The target is a jacalin-type lectin domain-containing protein from Oryza.

Target sequence: MATTLAKVGPFGAGGTPVDIDHTLPPDHLKSIKIWYDEDGINGLKFSYLHAANKRKLTTTRVWGDDSGSSDEINIEDDDDYVNKLEGRTDGRTKIKSLRITTKNNNNPDWLGDKTKEGDYFSVPVEDGQIVAFFGRTNQYINALGVYILGTPYQQSTP

Starting minibinder sequence: DDDDEDKKMFEKFIKKVKKETKFDVKYEFKNDDKDFDPEETEIDLKPKGKNDDMKKALKKFFKLLSKFQNDFSDYKEKKLKKKQ

Predicted starting complex, target first:
Amino acid sequence: MATTLAKVGPFGAGGTPVDIDHTLPPDHLKSIKIWYDEDGINGLKFSYLHAANKRKLTTTRVWGDDSGSSDEINIEDDDDYVNKLEGRTDGRTKIKSLRITTKNNNNPDWLGDKTKEGDYFSVPVEDGQIVAFFGRTNQYINALGVYILGTPYQQSTP
Amino acid sequence: DDDDEDKKMFEKFIKKVKKETKFDVKYEFKNDDKDFDPEETEIDLKPKGKNDDMKKALKKFFKLLSKFQNDFSDYKEKKLKKKQ
Repeated sequence: MATTLAKVGPFGAGGTPVDIDHTLPPDHLKSIKIWYDEDGINGLKFSYLHAANKRKLTTTRVWGDDSGSSDEINIEDDDDYVNKLEGRTDGRTKIKSLRITTKNNNNPDWLGDKTKEGDYFSVPVEDGQIVAFFGRTNQYINALGVYILGTPYQQSTP
Repeated sequence: DDDDEDKKMFEKFIKKVKKETKFDVKYEFKNDDKDFDPEETEIDLKPKGKNDDMKKALKKFFKLLSKFQNDFSDYKEKKLKKKQ
């Protein structure tokens, strides 16, 4: 089974690249933990199931810093998934704010800076799901992007 | 050789994505120790200009990708059967 990943981003600037292990392609996000304060997004850690073996889970190290408040999104139902990433960036410092939307929670709270500063970005996915992240870090999360896997609808052949 | 046909089919798909979605598109293969394999490709989608229709652009991209994957799979199966 071939898997083609779409890559969108990163949004933001600065820091140095951080990424997943491409020899273990993602299929499904299972958890996301986000550290933040009133100035923005400090850290990120996530886990995902592999395309080749959907019983095997990979969990990343903490990207950035595990300081401030934290929130955890757990994708508990097999038919739940992440379908939208939103955020704000000023292109110079850490990402100001994030909102991660799932099928089962379509109105989550914003995390980070509540003043709506920075340039808005969004990746709303309709026929697919967000399955992993990549980004750029220094001390904190400077930029964030997403890997997207399309819906496995393969019956549209006439 | 038939690898040239594989590449032509993929490049035609990429051109169609660029035309219909307004993404700048780059691609890399995940496993660089093998021959060209368009089904194991990472596709980098970079918006041109304003991002006021990202949802529509992504929906179009995935529709085109699904059709390409089906067409390519069918082509490869037909080619393999004729070789046998």

All structures, and all verdicts on binding, are computed rather than measured.

Would a candidate with binder changes L45W and L65T outcompete the starting design for the target?

Result: No, it is predicted to lose heavily. Originally, Leu45 in the binder's second strand touches target Val8 and shares a backbone hydrogen bond with target Lys7, while Leu65 in its second helix meets target Thr4. The candidate has no reliable bound pose. Tryptophan may crowd the paired strands, though either change could be responsible. Neither is kept.

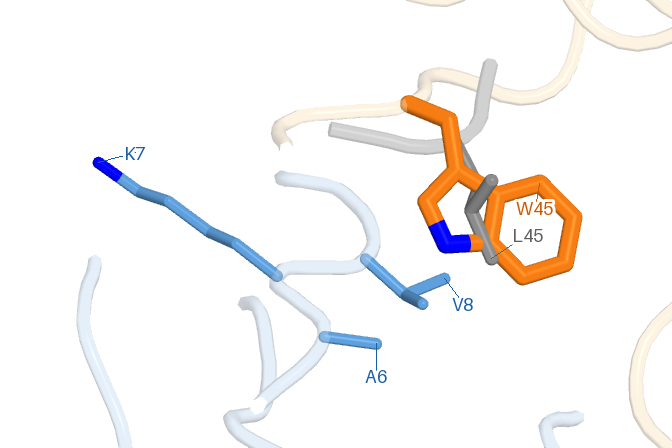
L45W, with the old side chain gray, the new one orange, and target Ala6, Lys7 and Val8 blue. Dashes in these pictures mark polar contacts in a single prediction; some don't hold up in repeat predictions, and the text doesn't count them.

Before I order E39L with L45A, does the pair hurt binding?

Result: Yes, predicted binding suffers badly. The binder's loop residue Glu39 originally touches target Ala2 and hydrogen-bonds to target Thr3 and Thr4, but this candidate cannot be placed with confidence. Alanine may be too short to cover target Val8, although the loop change could also matter. The starting design stays.

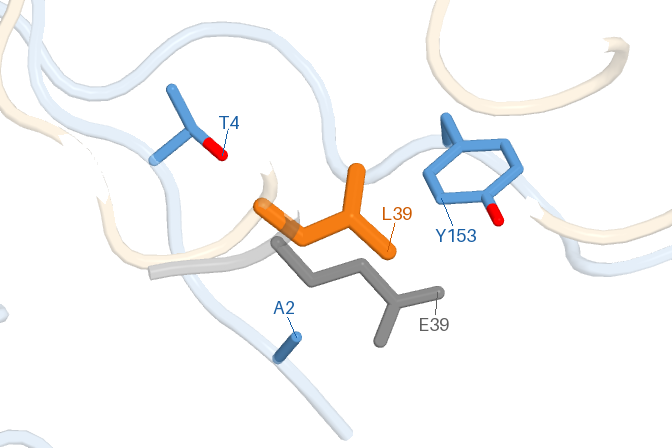
E39L near target Ala2, Thr4 and Tyr153.

Would I43L, F61Y and Q69H together tighten or loosen the grip on the target?

Result: Tighten it, by prediction. On the binder's strand, Leu43 keeps isoleucine's contact with target Thr4 and backbone bonds to target Leu5 and Lys7, and adds a nonpolar contact with target Ala6. On its helix, Tyr61 meets that same alanine, as phenylalanine did, and His69 only grazes the target, like glutamine. Neighboring contacts also shift, so no single change earns the credit. All three enter the best design so far.

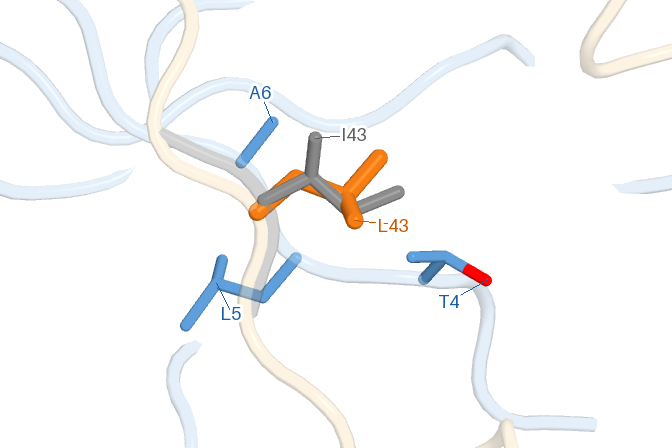
I43L beside target Thr4, Leu5 and Ala6.

Judge the L43G candidate: does binding drop?

Result: Yes, predicted binding drops sharply. Glycine removes the side chain lying against target Thr4 and Ala6, and no convincing complex forms. Its flexibility may also weaken the strand pairing. The binder keeps Leu43.

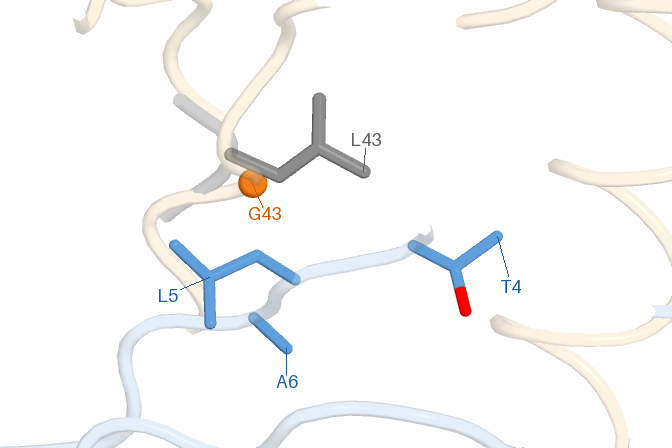
L43G with target Thr4, Leu5 and Ala6.

What do L43E and E77Q do to the binder's affinity?

Result: They greatly lower its computed affinity, and the bound position becomes uncertain. Binder Glu77, on the helix, has no lasting target contact, so the likelier cause is the charge replacing leucine beside the methyl group of target Ala6. Both changes are dropped.

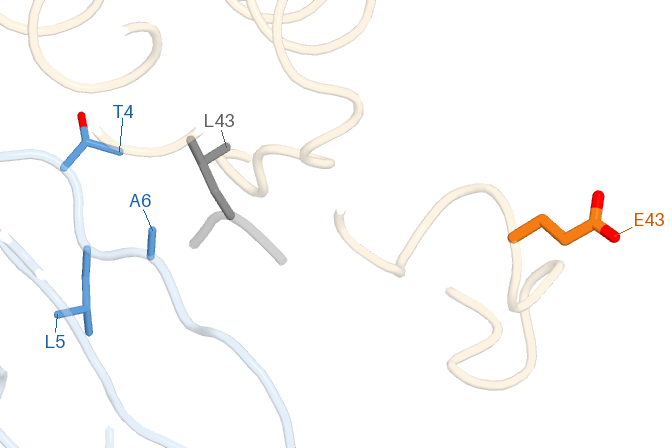
L43E laid onto the earlier design's pose, beside target Thr4, Leu5 and Ala6.

Does F62Y hurt binding?

Result: No, predicted binding is essentially unchanged. From the binder's helix, Phe62 nestles among target Val125, Asp127, Gly128, Ile148, Leu149 and Gly150. Tyrosine keeps most of this, gaining a hydrogen bond to the backbone of target Leu149 but losing contact with target Ile148. These effects may cancel, and phenylalanine stays.

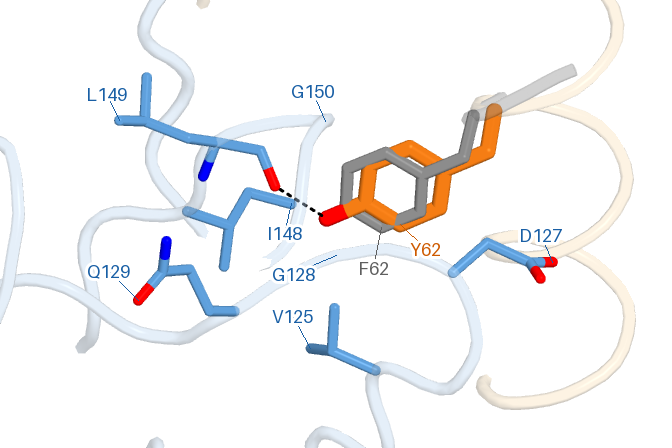
F62Y among target Val125, Asp127, Ile148, Leu149 and Gly150.

Would the L43V candidate outcompete the best design so far?

Result: Plausibly not; they are predicted to be evenly matched. Valine gives up target Thr4 but preserves the backbone bonds and the contact with target Ala6. A smaller branched hydrophobic side chain thus seems sufficient, though the binder retains Leu43.

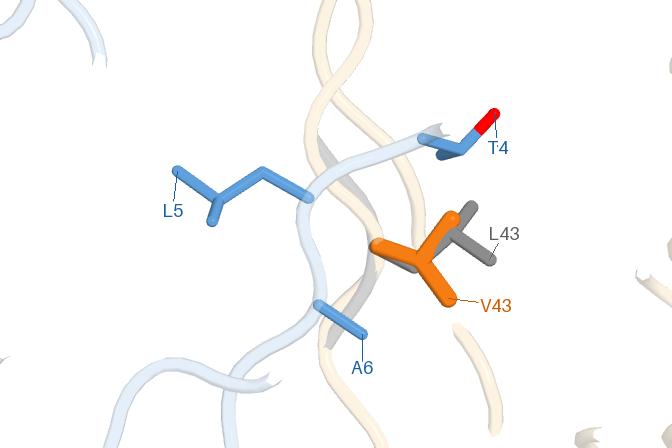
L43V next to target Thr4, Leu5 and Ala6.

Before L45Y goes on the order sheet, does it hurt binding?

Result: Yes, modelled binding suffers severely. Binder Leu45 rests against target Ala6 and Val8 while bonding to the backbone between them. With tyrosine, no dependable pose emerges, suggesting that this site cannot accommodate a large ring with a polar tip. Leucine stays.

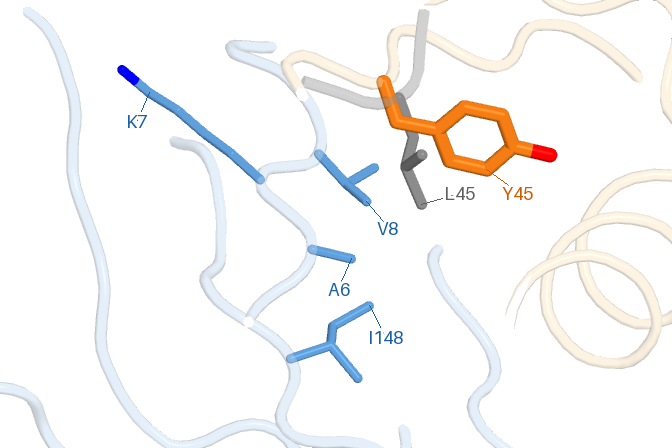
L45Y beside target Ala6, Lys7, Val8 and Ile148.

Would N70Y tighten or loosen the grip?

Result: It is expected to tighten it. Asn70 on the binder's helix has no stable partner on the target, whereas tyrosine reaches target Tyr153. Contact between these aromatic residues plausibly extends the interface, even as binder Phe62 loses touch with target Gly128. N70Y joins the best design so far.

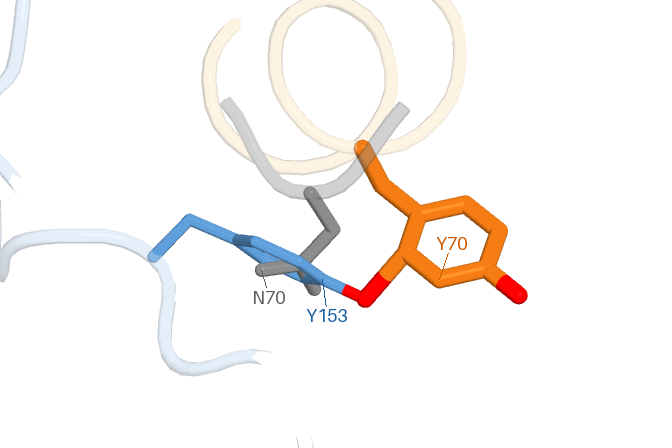
N70Y with target Tyr153.

Judge the candidate with E42D, D44Q and Y70R: does binding drop?

Result: Yes, it drops steeply in the prediction. On the binder's strand, the shorter Asp42 loses glutamate's hydrogen bond to target His22, and Leu43 loses its backbone bond to target Leu5. Binder Arg70 only brushes target Tyr153. Binder Gln44 adds contact with target Phe134 and a bond to the backbone of target Gly9, but the gains apparently fall short. None of the changes is kept.

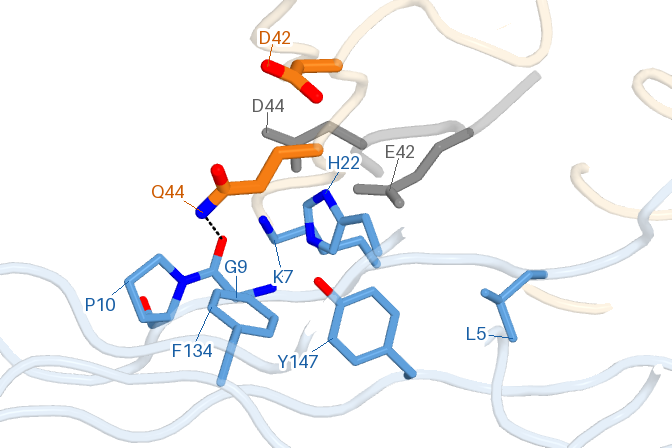
D44Q and E42D near target Lys7, Gly9, His22 and Phe134.

What do E42Q and N51H do to affinity for the target?

Result: They lower predicted affinity. Binder Gln42 still hydrogen-bonds to target His22, but His51, in a binder loop, loses asparagine's contact with target Tyr120. That loss, or the removal of a negative charge near target Lys7, could explain the decline. Both changes are set aside.

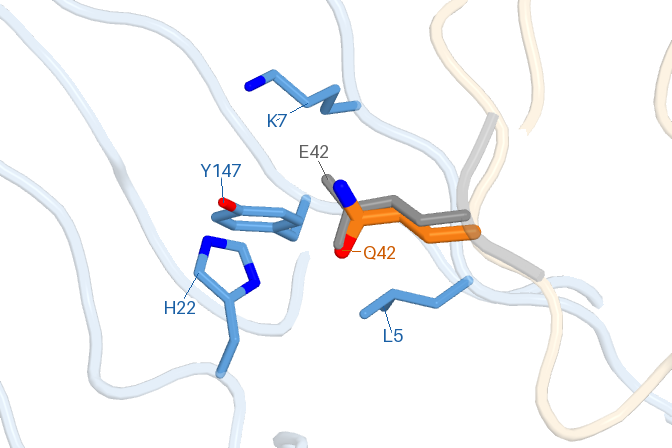
E42Q among target Leu5, Lys7, His22 and Tyr147.

Do D44E, Y61L and Y70M hurt binding?

Result: Yes, they greatly hurt computed binding. Binder Glu44 still meets target Lys7, and binder Met70 keeps target Tyr153 while adding Gln155. However, binder Leu61 scarcely reaches target Ala6, and binder Leu43 and Leu45 lose that contact too. Uncovering this small nonpolar residue may be the main cost, although no change is tested alone. The candidate is discarded.

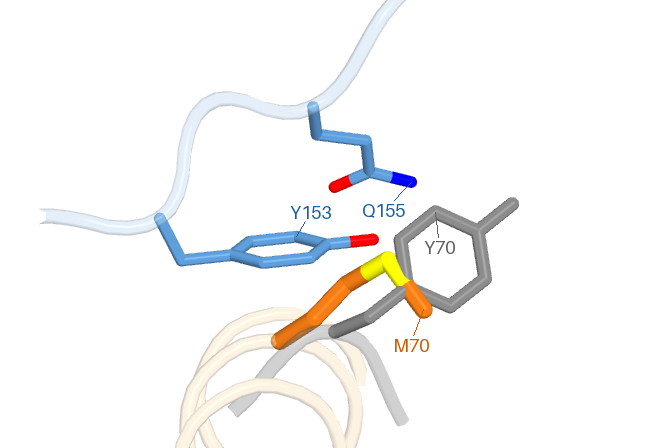
Y70M beside target Tyr153 and Gln155.

Would a candidate with E39K, L45A and N51M outcompete the best design so far?

Result: No, it is predicted to lose by a wide margin. The changes replace binder side chains that touch target Ala2, Ala6, Val8 and Tyr120, and no trustworthy pose remains. Both candidates carrying L45A fare this way, which implicates the shortened side chain without isolating it. Nothing carries forward.

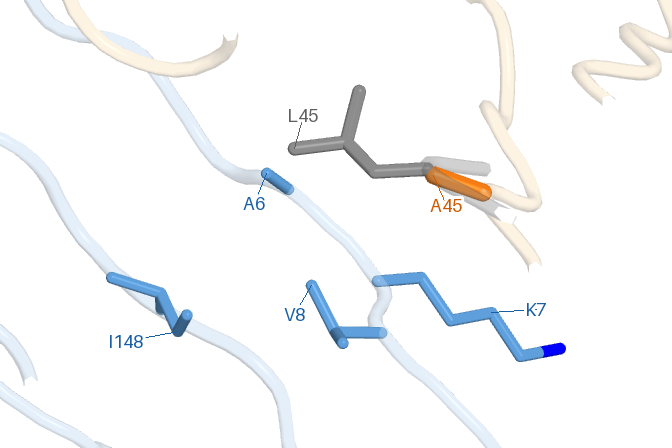
L45A near target Ala6, Lys7, Val8 and Ile148.

Before I order E39R, L45M and Y70D together, do they hurt binding?

Result: Yes, predicted binding suffers. Binder Met45 preserves the backbone pairing but loses target Val8, and binder Asp70 hardly meets target Tyr153. New backbone hydrogen bonding from binder Arg39 to target Thr4 seems unable to offset the poorer packing. The best design so far stands.

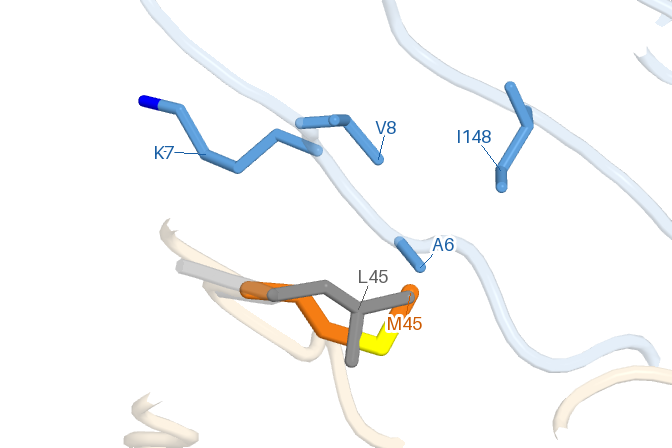
L45M with target Ala6, Lys7, Val8 and Ile148.

Would D44I, F62R and S66V tighten or loosen the grip?

Result: Loosen it, as modelled. Binder Arg62 forms salt bridges with target Glu126 and Asp127 but gives up phenylalanine's contacts with target Ile148 and Leu149. Charge pairing may be a poor substitute for that hydrophobic cover. The other changes could contribute: binder Ile44 still touches target Lys7 but lacks a complementary charge, and Val66 on the binder's helix loses serine's faint contact with target Tyr153. None is adopted.

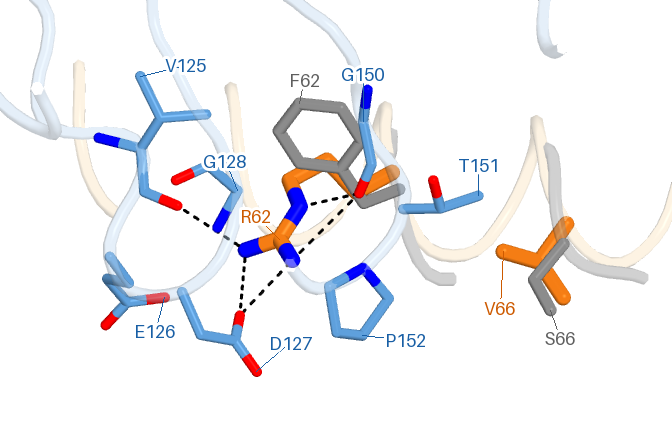
F62R and S66V near target Val125, Glu126, Asp127 and Gly150.

Judge the candidate with M54F and Y70W: does binding drop?

Result: Yes, expected binding drops. On the binder's helix, Phe54 keeps methionine's contacts with target Val8 and Pro124 and adds target Val123. Binder Trp70, however, loses target Tyr153, suggesting that an aromatic ring alone does not secure that contact. Both changes are left behind.

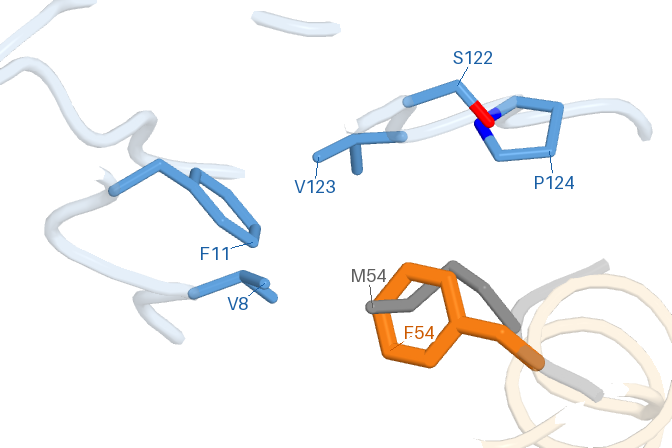
M54F among target Val8, Phe11, Val123 and Pro124.

What do E39S and T41M do to the binder's affinity?

Result: They raise its predicted affinity. In the binder's loop, Ser39 only skims target Ala2, which glutamate touched more fully, and Met41 grazes target Thr4 and Leu5, as threonine did. Binder His69 gains contact with target Ala2, but the contacts do not clearly explain the improvement. Both changes are kept.

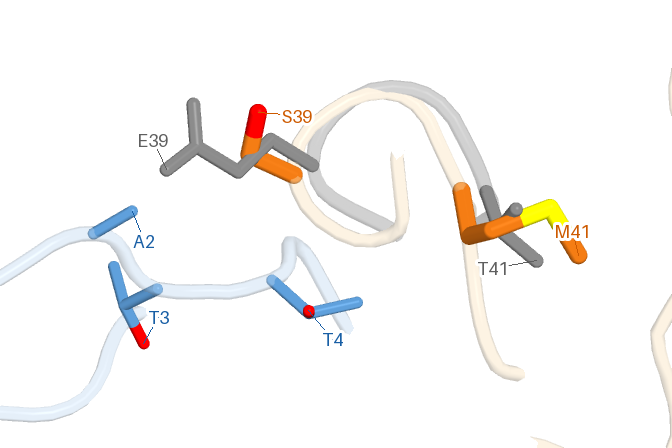
E39S and T41M beside target Ala2, Thr3 and Thr4.

The best design overall carries E39S, T41M, I43L, F61Y, Q69H and N70Y, and is predicted to bind far better than the start.

Final sequence: DDDDEDKKMFEKFIKKVKKETKFDVKYEFKNDDKDFDPSEMELDLKPKGKNDDMKKALKKYFKLLSKFHYDFSDYKEKKLKKKQ

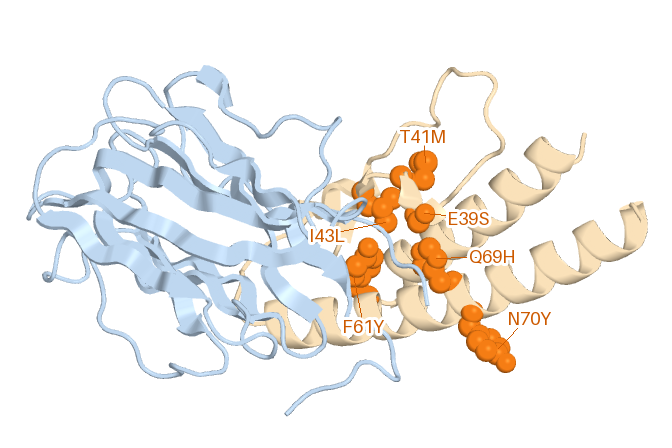
The final complex, with the target pale blue, the binder pale orange, and side chains that differ from the start as orange spheres.

What does this target want from a binder?

The predictions favor a strand that pairs with the backbone of target Leu5 and Lys7, with leucine or valine at binder position 43 and leucine at 45 covering target Ala6 and Val8. Binder Glu42 suits target Lys7 and His22.

On the binder's helix, they favor a ring at 61 against target Ala6, phenylalanine or tyrosine at 62 near target Val125 and Leu149, and tyrosine at 70 against target Tyr153. Binder Met54 and Leu58 cover target Pro124, and binder Lys55 and Lys59 pair with target Glu126, though none of these four is tested alone.

The predictions disfavor glycine at binder position 43 and tyrosine at 45. Combined changes also argue, less certainly, against charge at 43, 62 or 70, leucine at 61, and alanine or tryptophan at 45. Extra polar bonds do not appear to repay lost hydrophobic packing.